User: The target is the polymerase beta nucleotidyltransferase domain-containing protein from Runella, possibly just one domain of it: MQSLTTIIQYLENSLFFQTYNLEKIGIFGSVAREEDANDLDLLIDGDPSDFKKWIQFKEKIEADLAIKVDIMFEKYADPIILYRAKKDLIYATRH

The starting binder is a nanobody (VHH): QVQLQESGGGLVQPGGSLRLSCAASGSTPSRAAMGWYRQAPGKQREPVAISFSKYSTGYAEPVKGRFTISRDNAQNKVYLQMNSLKPEDTAVYYCWLFGSLSSGESWGQGTQVTVSS

Backbone model:
């Protein structure tokens, strides 16, 4: 299990922001609460119609961190689920 | 190796509904992305809907609010519920699966949907 700090450092030291044109990547759920987690839950500001792009993004992180990744697209999320995710939300940001 | 078979296409009037089914056979990864593309006559194949995760399905803008993707992992099936159909939805609809970067994409043979008065 990777720690929250390790995951943030991984994301911020990677080329994800430039490669996927992102300014920030949100972490929520159990990892953000620093609890035992089977999944890394990410919130991104992207368009899910770019299916291959986001599958590549997801699989790279899964391979590097050895953890299942679930992605929520902020503009396409259920409002109740998004509201709950935002209570825990921690961002990795572009530098 | 995964084989995909679509069903449920047909002729329907504008405003009508159809439900497409896609059955996956072979070794289907439980975490594979699955979805639907379509190709209208004289146009390029375009994405319609994809299921990645428990949080997110992605929809192409023209179908938002009208189409719903769903998935039955126990039966290895994915569905596309198409409501409020319009003539511009006329196309061959293809089931699509992306297993991993190494295994790549799998495509069905397609099912024709025709929306015409």
């Amino acid at each position: 299990m990777q720690s929250l700090t390790t995951i943030i450092q991984y994301l911020e030291n990677s080329l994800f922001f430039q490669t996927y044109n992102l300014e920030k990547i949100g972490i929520f759920g159990s990892v953000a609460r620093e609890e035992d987690a089977n999944d890394l839950d990410l919130l991104i500001d992207g368009d899910p119609s770019d299916f291959k792009k986001w599958i590549q993004f997801k699989e790279k992180i899964e391979a590097d961190l050895a953890i299942k990744v679930d992605i929520m697209f902020e503009k396409y999320a259920d409002p109740i689920i998004l509201y709950r995710a935002k209570k825990d939300l921690i961002y990795a940001t572009r530098h | 190796q995964v084989q995909l078979q679509e069903s449920g296409g047909g002729l329907v009037q504008p405003g009508g509904s159809l439900r497409l089914s896609c059955a996956a056979s072979g070794s289907t990864p439980s975490r594979a992305a699955m979805g639907w593309y379509r190709q209208a006559p004289g146009k390029q194949r375009e994405p319609v809907a994809i299921s990645f995760s428990k949080y997110s399905t992605g929809y192409a803008e023209p179908v938002k609010g009208r189409f719903t993707i769903s998935r039955d992992n126990a039966q290895n099936k994915v569905y596309l519920q198409m409501n409020s159909l319009k003539p511009e939805d006329t196309a061959v609809y293809y089931c699509w699966l992306f297993g991993s970067l190494s295994s790549g994409e799998s495509w069905g043979q397609g099912t024709q949907v025709t929306v015409s008065s």

What is the site like?

Expert: On the target, helical residues F51, W54 and I55 form a hydrophobic patch with nearby F73. Beside it lie a strand running through D70, I71 and M72, the acids D39 and D41, and the lysines K58 and K68. The binder's CDR2 meets the patch and strand, with CDR1, CDR3 and some framework around it. Numbering is sequential along each chain, without an antibody scheme. All structures and changes in binding described here are computed, not measured.

User: How does the candidate F52A/S56Q in CDR2 fare?

Expert: Computed binding goes down, and no reliable pose emerges. In the parent sequence, F52 rests against target F51, W54, I55 and F73, while S56 hydrogen bonds to the backbone of target I71 and F73. Alanine probably leaves the patch uncovered, and glutamine may be too long for those bonds, but their effects cannot be separated.

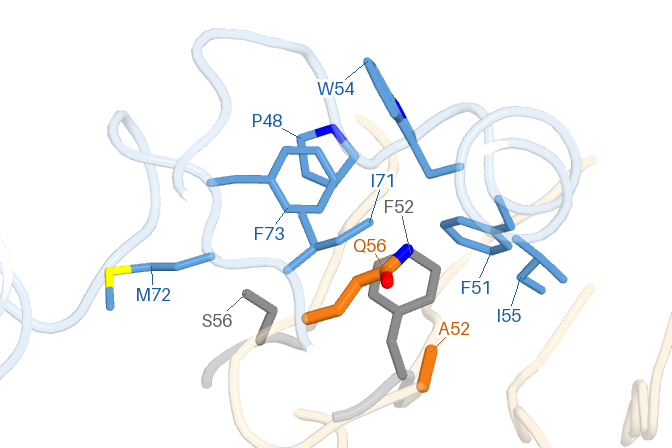
F52A/S56Q near target F51, W54, I55 and F73, with old side chains gray, new ones orange and target residues blue. The close-ups each come from a single predicted structure, whose polar contacts are dashed; the text counts only contacts that most of the models share.

User: What about S103G in CDR3?

Expert: Predicted affinity is essentially unchanged. Neither residue has a lasting contact with the target. Elsewhere, binder F98 gains contact with target K52 and binder K64 loses its hydrogen bond to target Y76. The parent sequence stays.

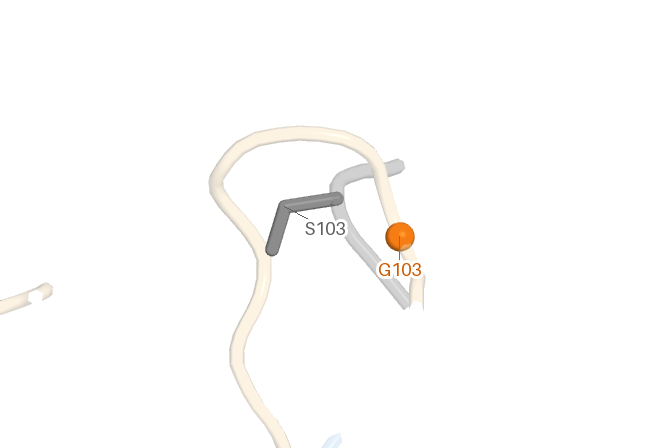
S103G, with the old binder overlaid on the new pose and no target residue near enough to draw.

User: And Y59S/W96Y, in CDR2 and CDR3?

Expert: The modelled interface holds about level, so neither change is kept. Position 59 only grazes the target either way. At 96, tryptophan's contact with target I55 gives way to tyrosine's with F51, plausibly one hydrophobic contact replacing another.

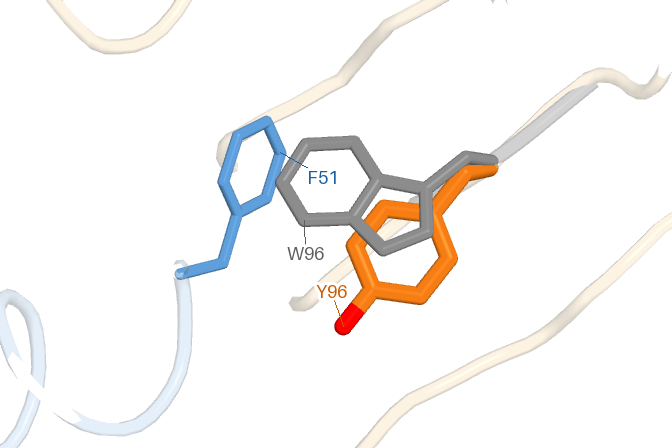
W96Y beside target F51, with the old binder overlaid on the new pose.

User: What does F52Y/K54R do in CDR2?

Expert: Predicted affinity rises sharply, and this candidate becomes the parent sequence. Y52 still covers target W54, I55 and F73, trades F51 for P48, and hydrogen bonds to the P48 backbone. Where K54 forms a salt bridge with target D39, R54 reaches D39, D41 and D70. A hydroxyl suits the patch's polar rim, and arginine's broad charged group suits clustered acids, so either change or both could be responsible.

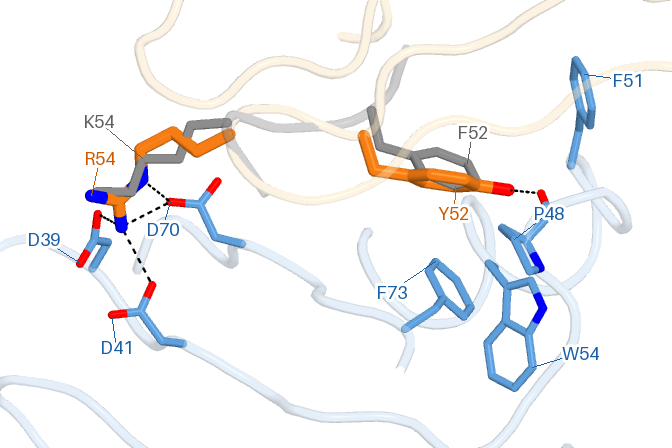
F52Y/K54R with target P48, W54, F73, D39, D41 and D70.

User: How about R31T in CDR1?

Expert: Computed binding goes up, and T31 is carried forward. Arginine's salt bridges to target D39 and D70 disappear, but threonine still touches D39 and K68 and keeps the backbone hydrogen bond to K58. Binder L101 also gains contacts with target E62, I67 and K68. With R54 already serving the acids, a second arginine so close to target lysines may cost more than it contributes.

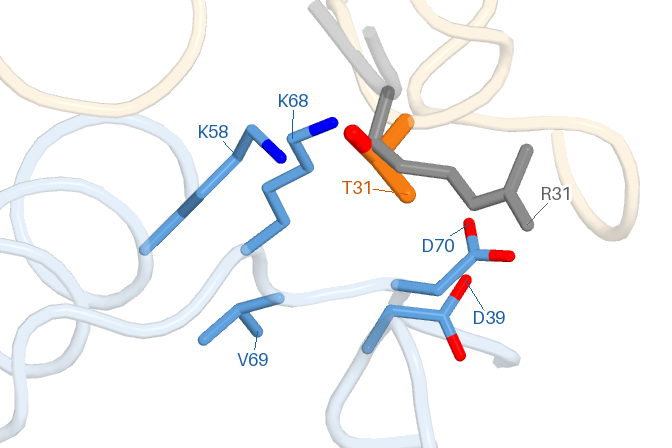
R31T among target D39, K58, K68 and D70.

User: What happens with S30F/S56N, in CDR1 and CDR2?

Expert: The modelled interface deteriorates badly. F30 lies against target K68, and N56 keeps serine's bond to the target F73 backbone while adding one to K75. However, the pose shifts, and binder T31 loses target D39, K58 and K68. Either larger side chain might displace the binder, so the new local contacts are a poor guide.

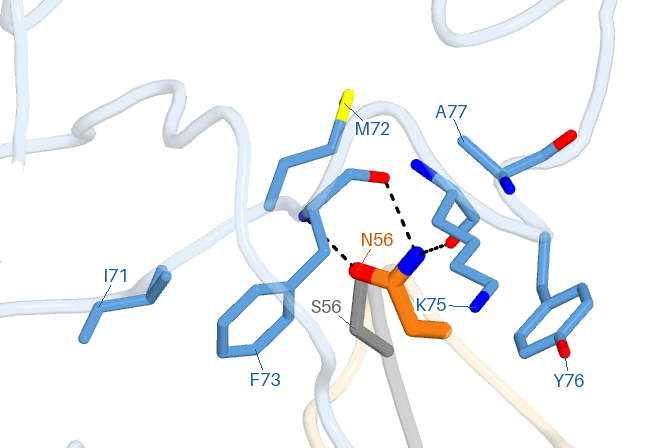
S56N beside target F73 and K75.

User: And A33H/S100K, in CDR1 and CDR3?

Expert: This candidate is far inferior by the score. Unlike the small alanine, H33 presses on target I55 and E59 and hydrogen bonds to K58. Position 100 exchanges contact with target K68 for a backbone hydrogen bond to E59. Again binder T31 loses its contacts. Bulk at 33 or positive charge near the target's lysines could be the cause.

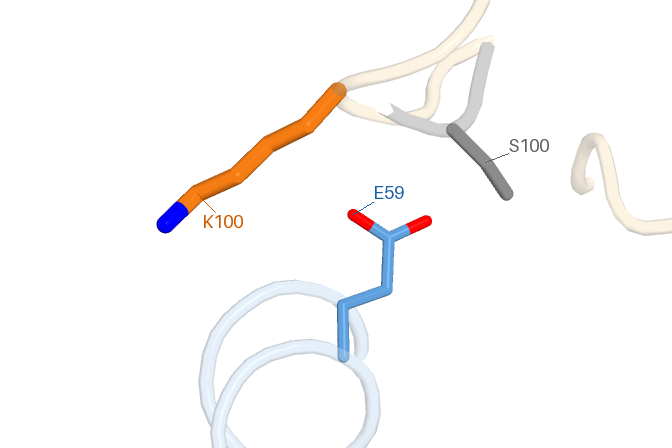
S100K near target E59, with the old binder overlaid on the new pose.

User: What does F98L do in CDR3?

Expert: Predicted affinity rises, and L98 joins the parent sequence. Phenylalanine touches target I55 and E59, whereas leucine keeps only E59, and binder Y52 also loses I55. These losses do not explain the gain, though a smaller side chain may fit more easily against the helix.

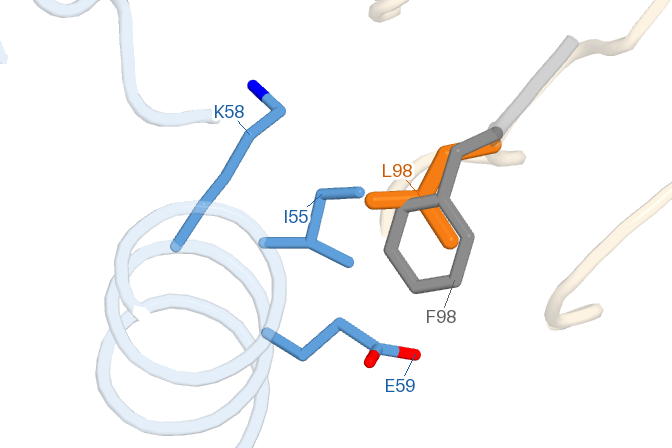
F98L beside target I55, K58 and E59.

User: How does S53G/S56P in CDR2 compare?

Expert: Computed binding goes down steeply. S53 and S56 hydrogen bond to the backbone of target I71 and F73 respectively, and both bonds vanish. Binder L101 also comes away from target A66, I67 and K68. Proline cannot donate a hydrogen bond and restricts the loop, which may matter along a strand, but this pair alone cannot assign the blame.

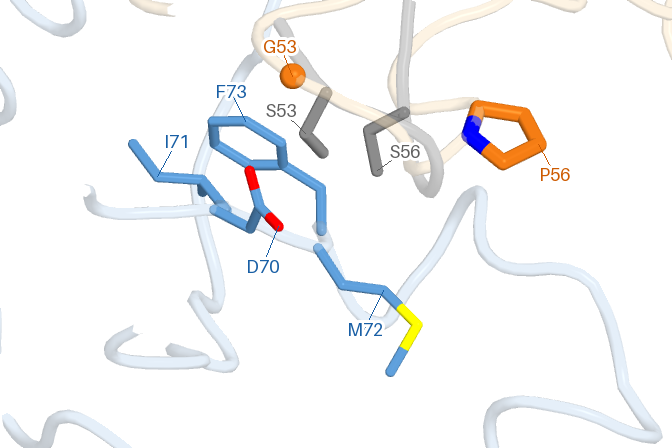
S53G/S56P along target D70, I71, M72 and F73.

User: And S53G/T57A, in the same loop?

Expert: The modelled interface improves, and both changes are kept. G53 again gives up the bond to target I71, but binder R54 gains a backbone hydrogen bond to target D70, and binder A33 meets target K58. Position 57 only brushes target P48 before and after. Glycine may let the loop settle differently, though alanine could contribute too. This also points to proline as the likelier problem in the previous candidate.

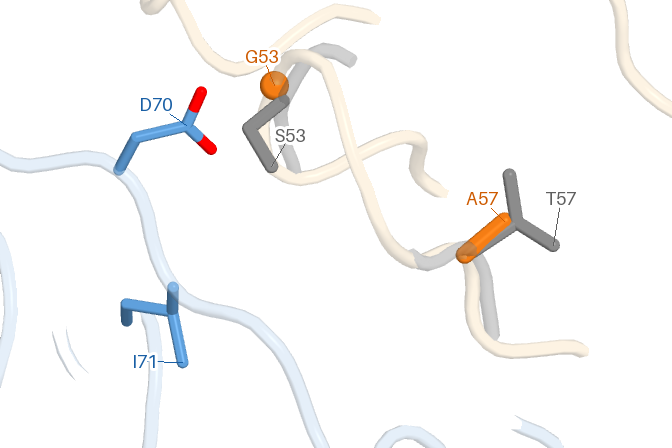
S53G/T57A with target D70 and I71.

User: What about L101G in CDR3?

Expert: Predicted affinity barely moves, and the parent sequence stands. Leucine lies against target E62, A66 and I67, with a backbone hydrogen bond to E62, while glycine holds none of these. Those contacts apparently add little overall.

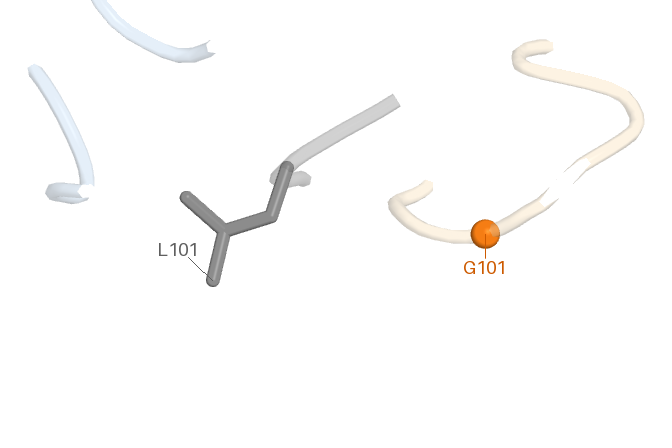
L101G, with the old binder overlaid on the new pose and no target residue in drawing range.

User: How does T31E/Y55L, in CDR1 and CDR2, turn out?

Expert: It is inferior by the score. E31 gains a salt bridge to target K68 but puts negative charge next to D39. L55 retains target F28, D70 and M72 and adds I71, yet loses tyrosine's contact with I81 and D41, including the D41 hydrogen bond. Charge repulsion and the missing ring are both plausible causes.

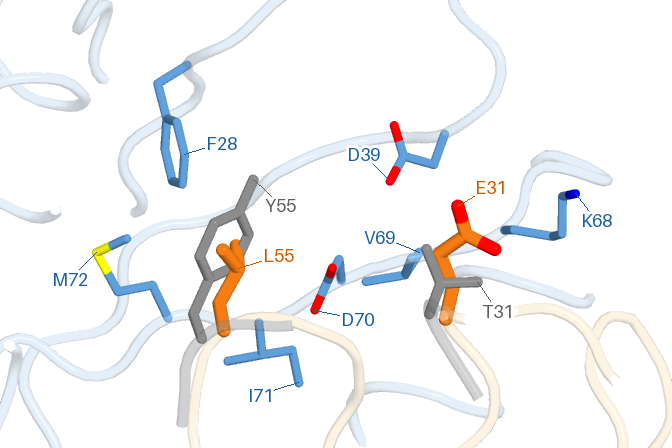
T31E/Y55L with target F28, D39, K68, D70 and M72.

User: And Y55F/G104T, in CDR2 and CDR3?

Expert: Computed binding stays about the same, so the parent sequence is retained. F55 keeps tyrosine's packing against target F28, D41, D70, M72 and I81 and adds I71, without the D41 hydrogen bond. Position 104 makes no stable contact either way. The ring seems to matter more than its hydroxyl, although new contacts between binder S103 and target E59 could mask a loss.

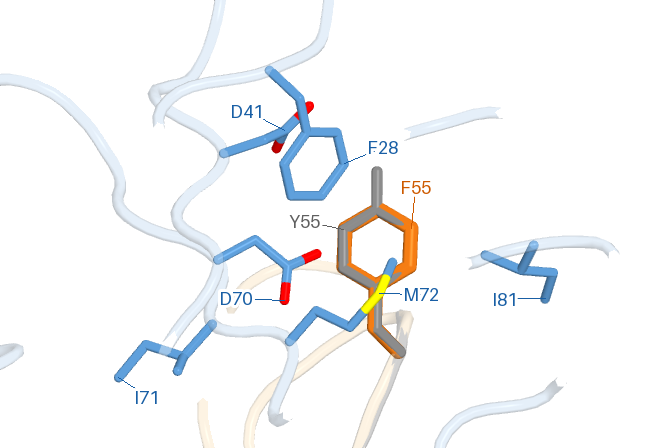
Y55F among target F28, D41, M72 and I81.

User: What comes of Y55E/S102T, in those same loops?

Expert: Predicted affinity falls. E55 touches only target M72 and I81, losing F28, D41 and D70, while T102 sits closer to target A63 than serine does. Glutamate is the likelier cause, since it brings negative charge to a partly hydrophobic pocket bordered by acids.

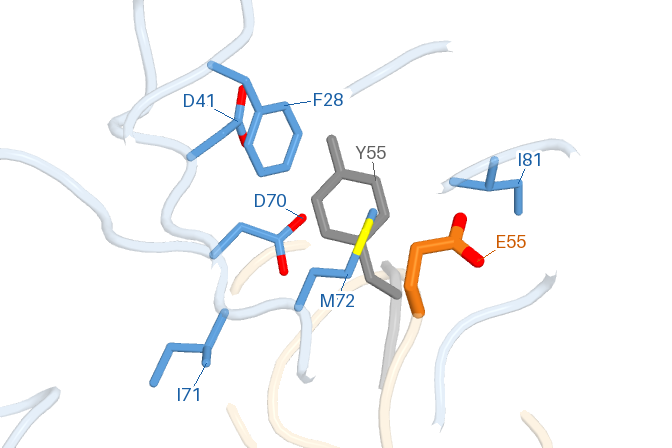
Y55E with target F28, D41, D70, M72 and I81.

User: What about S100T in CDR3?

Expert: The candidate is on a par with the parent sequence by the score and is not adopted. Serine skims target E62 and K68, and threonine makes fuller contact with K68. An extra methyl against a flexible lysine probably offers little.

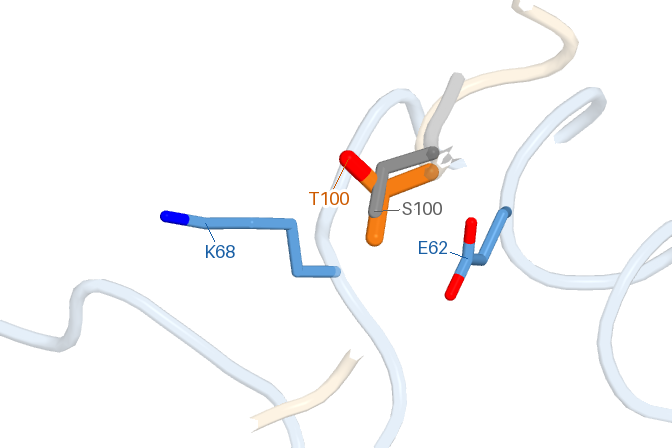
S100T near target E62 and K68.

User: And W96F, also in CDR3?

Expert: Computed binding holds steady, and W96 stays. The smaller ring mostly withdraws from target I55, while binder I50 picks up contact with that residue, perhaps compensating.

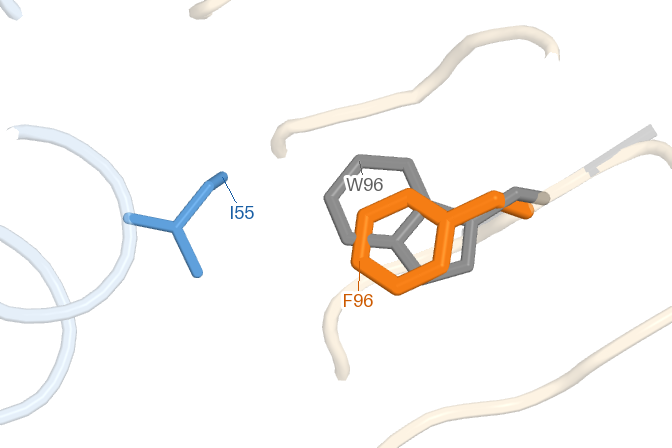
W96F beside target I55.

User: What does G58L do in CDR2?

Expert: The modelled interface deteriorates severely. Glycine sits just at the edge of target P48, S49 and F51. Leucine pushes against P48 and Y76, the pose moves, and binder P29 and T31 lose contacts with target K68, D39 and K58. As this is a lone change, it suggests that the original pose has no room for a large side chain here.

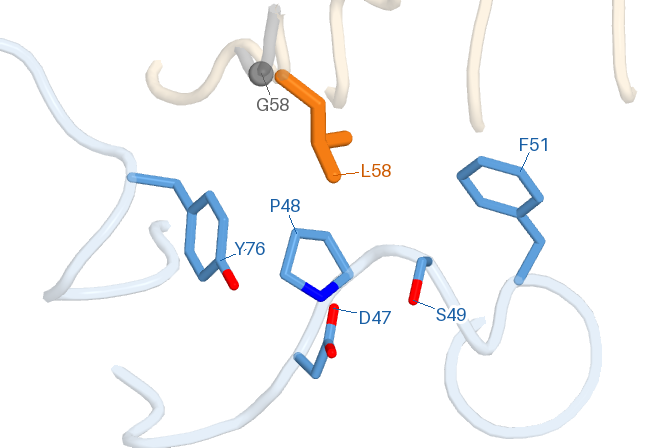
G58L near target P48, S49, F51 and Y76, with the old binder overlaid on the new pose.

User: How does G53D/Y55R in CDR2 fare?

Expert: Predicted affinity falls a long way, and the pose is too uncertain to read contacts from. Aspartate would put negative charge near target D70, and arginine would replace the ring lying against target F28, M72 and I81. Either could disrupt the fit.

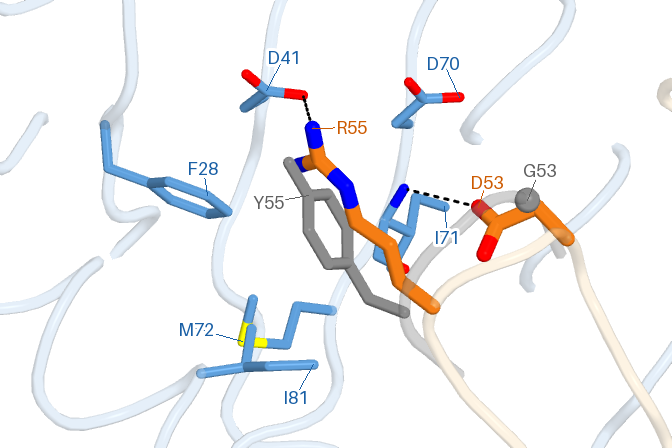
G53D/Y55R with target F28, D41, D70, M72 and I81.

User: Which design is best overall?

Expert: The one carrying R31T/F52Y/S53G/K54R/T57A/F98L, with a confidently modelled interface and predicted binding far above the start: QVQLQESGGGLVQPGGSLRLSCAASGSTPSTAAMGWYRQAPGKQREPVAISYGRYSAGYAEPVKGRFTISRDNAQNKVYLQMNSLKPEDTAVYYCWLLGSLSSGESWGQGTQVTVSS

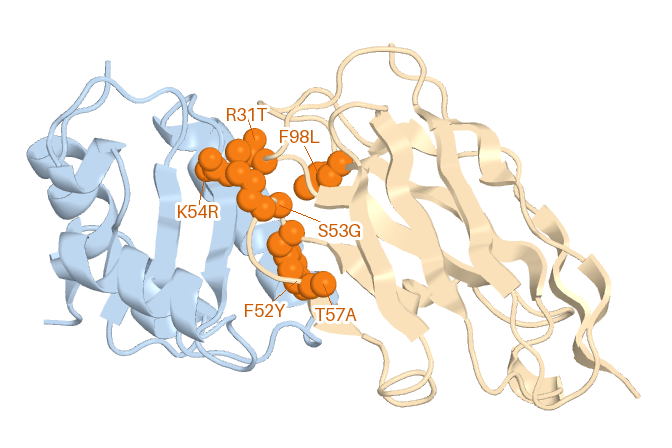
The final complex, with the target pale blue, the binder pale orange and side chains that differ from the start as orange spheres.

User: What does this target want from a binder?

Expert: The predictions favor an interface carried by CDR2. They prefer tyrosine at binder 52, covering target W54 and F73 and bonding to the P48 backbone, together with arginine at 54 for target D39, D41 and D70. Position 55 suits an aromatic ring against target F28, M72 and I81. Serine at 56 bonds to the target F73 backbone, and every candidate replacing it fares worse, though each carries a second change.

Around this core, the predictions favor modest size: threonine at binder 31, glycine at 53 paired with alanine at 57, glycine at 58 and leucine at 98. CDR3 is otherwise fairly tolerant. They argue against bulk at 58 and, less certainly because the changes come in pairs, against bulk at 30 or 33, lysine at 100, proline at 56 and acidic side chains facing the target's acids. Extra contacts are not expected to help when they come at the cost of the pose.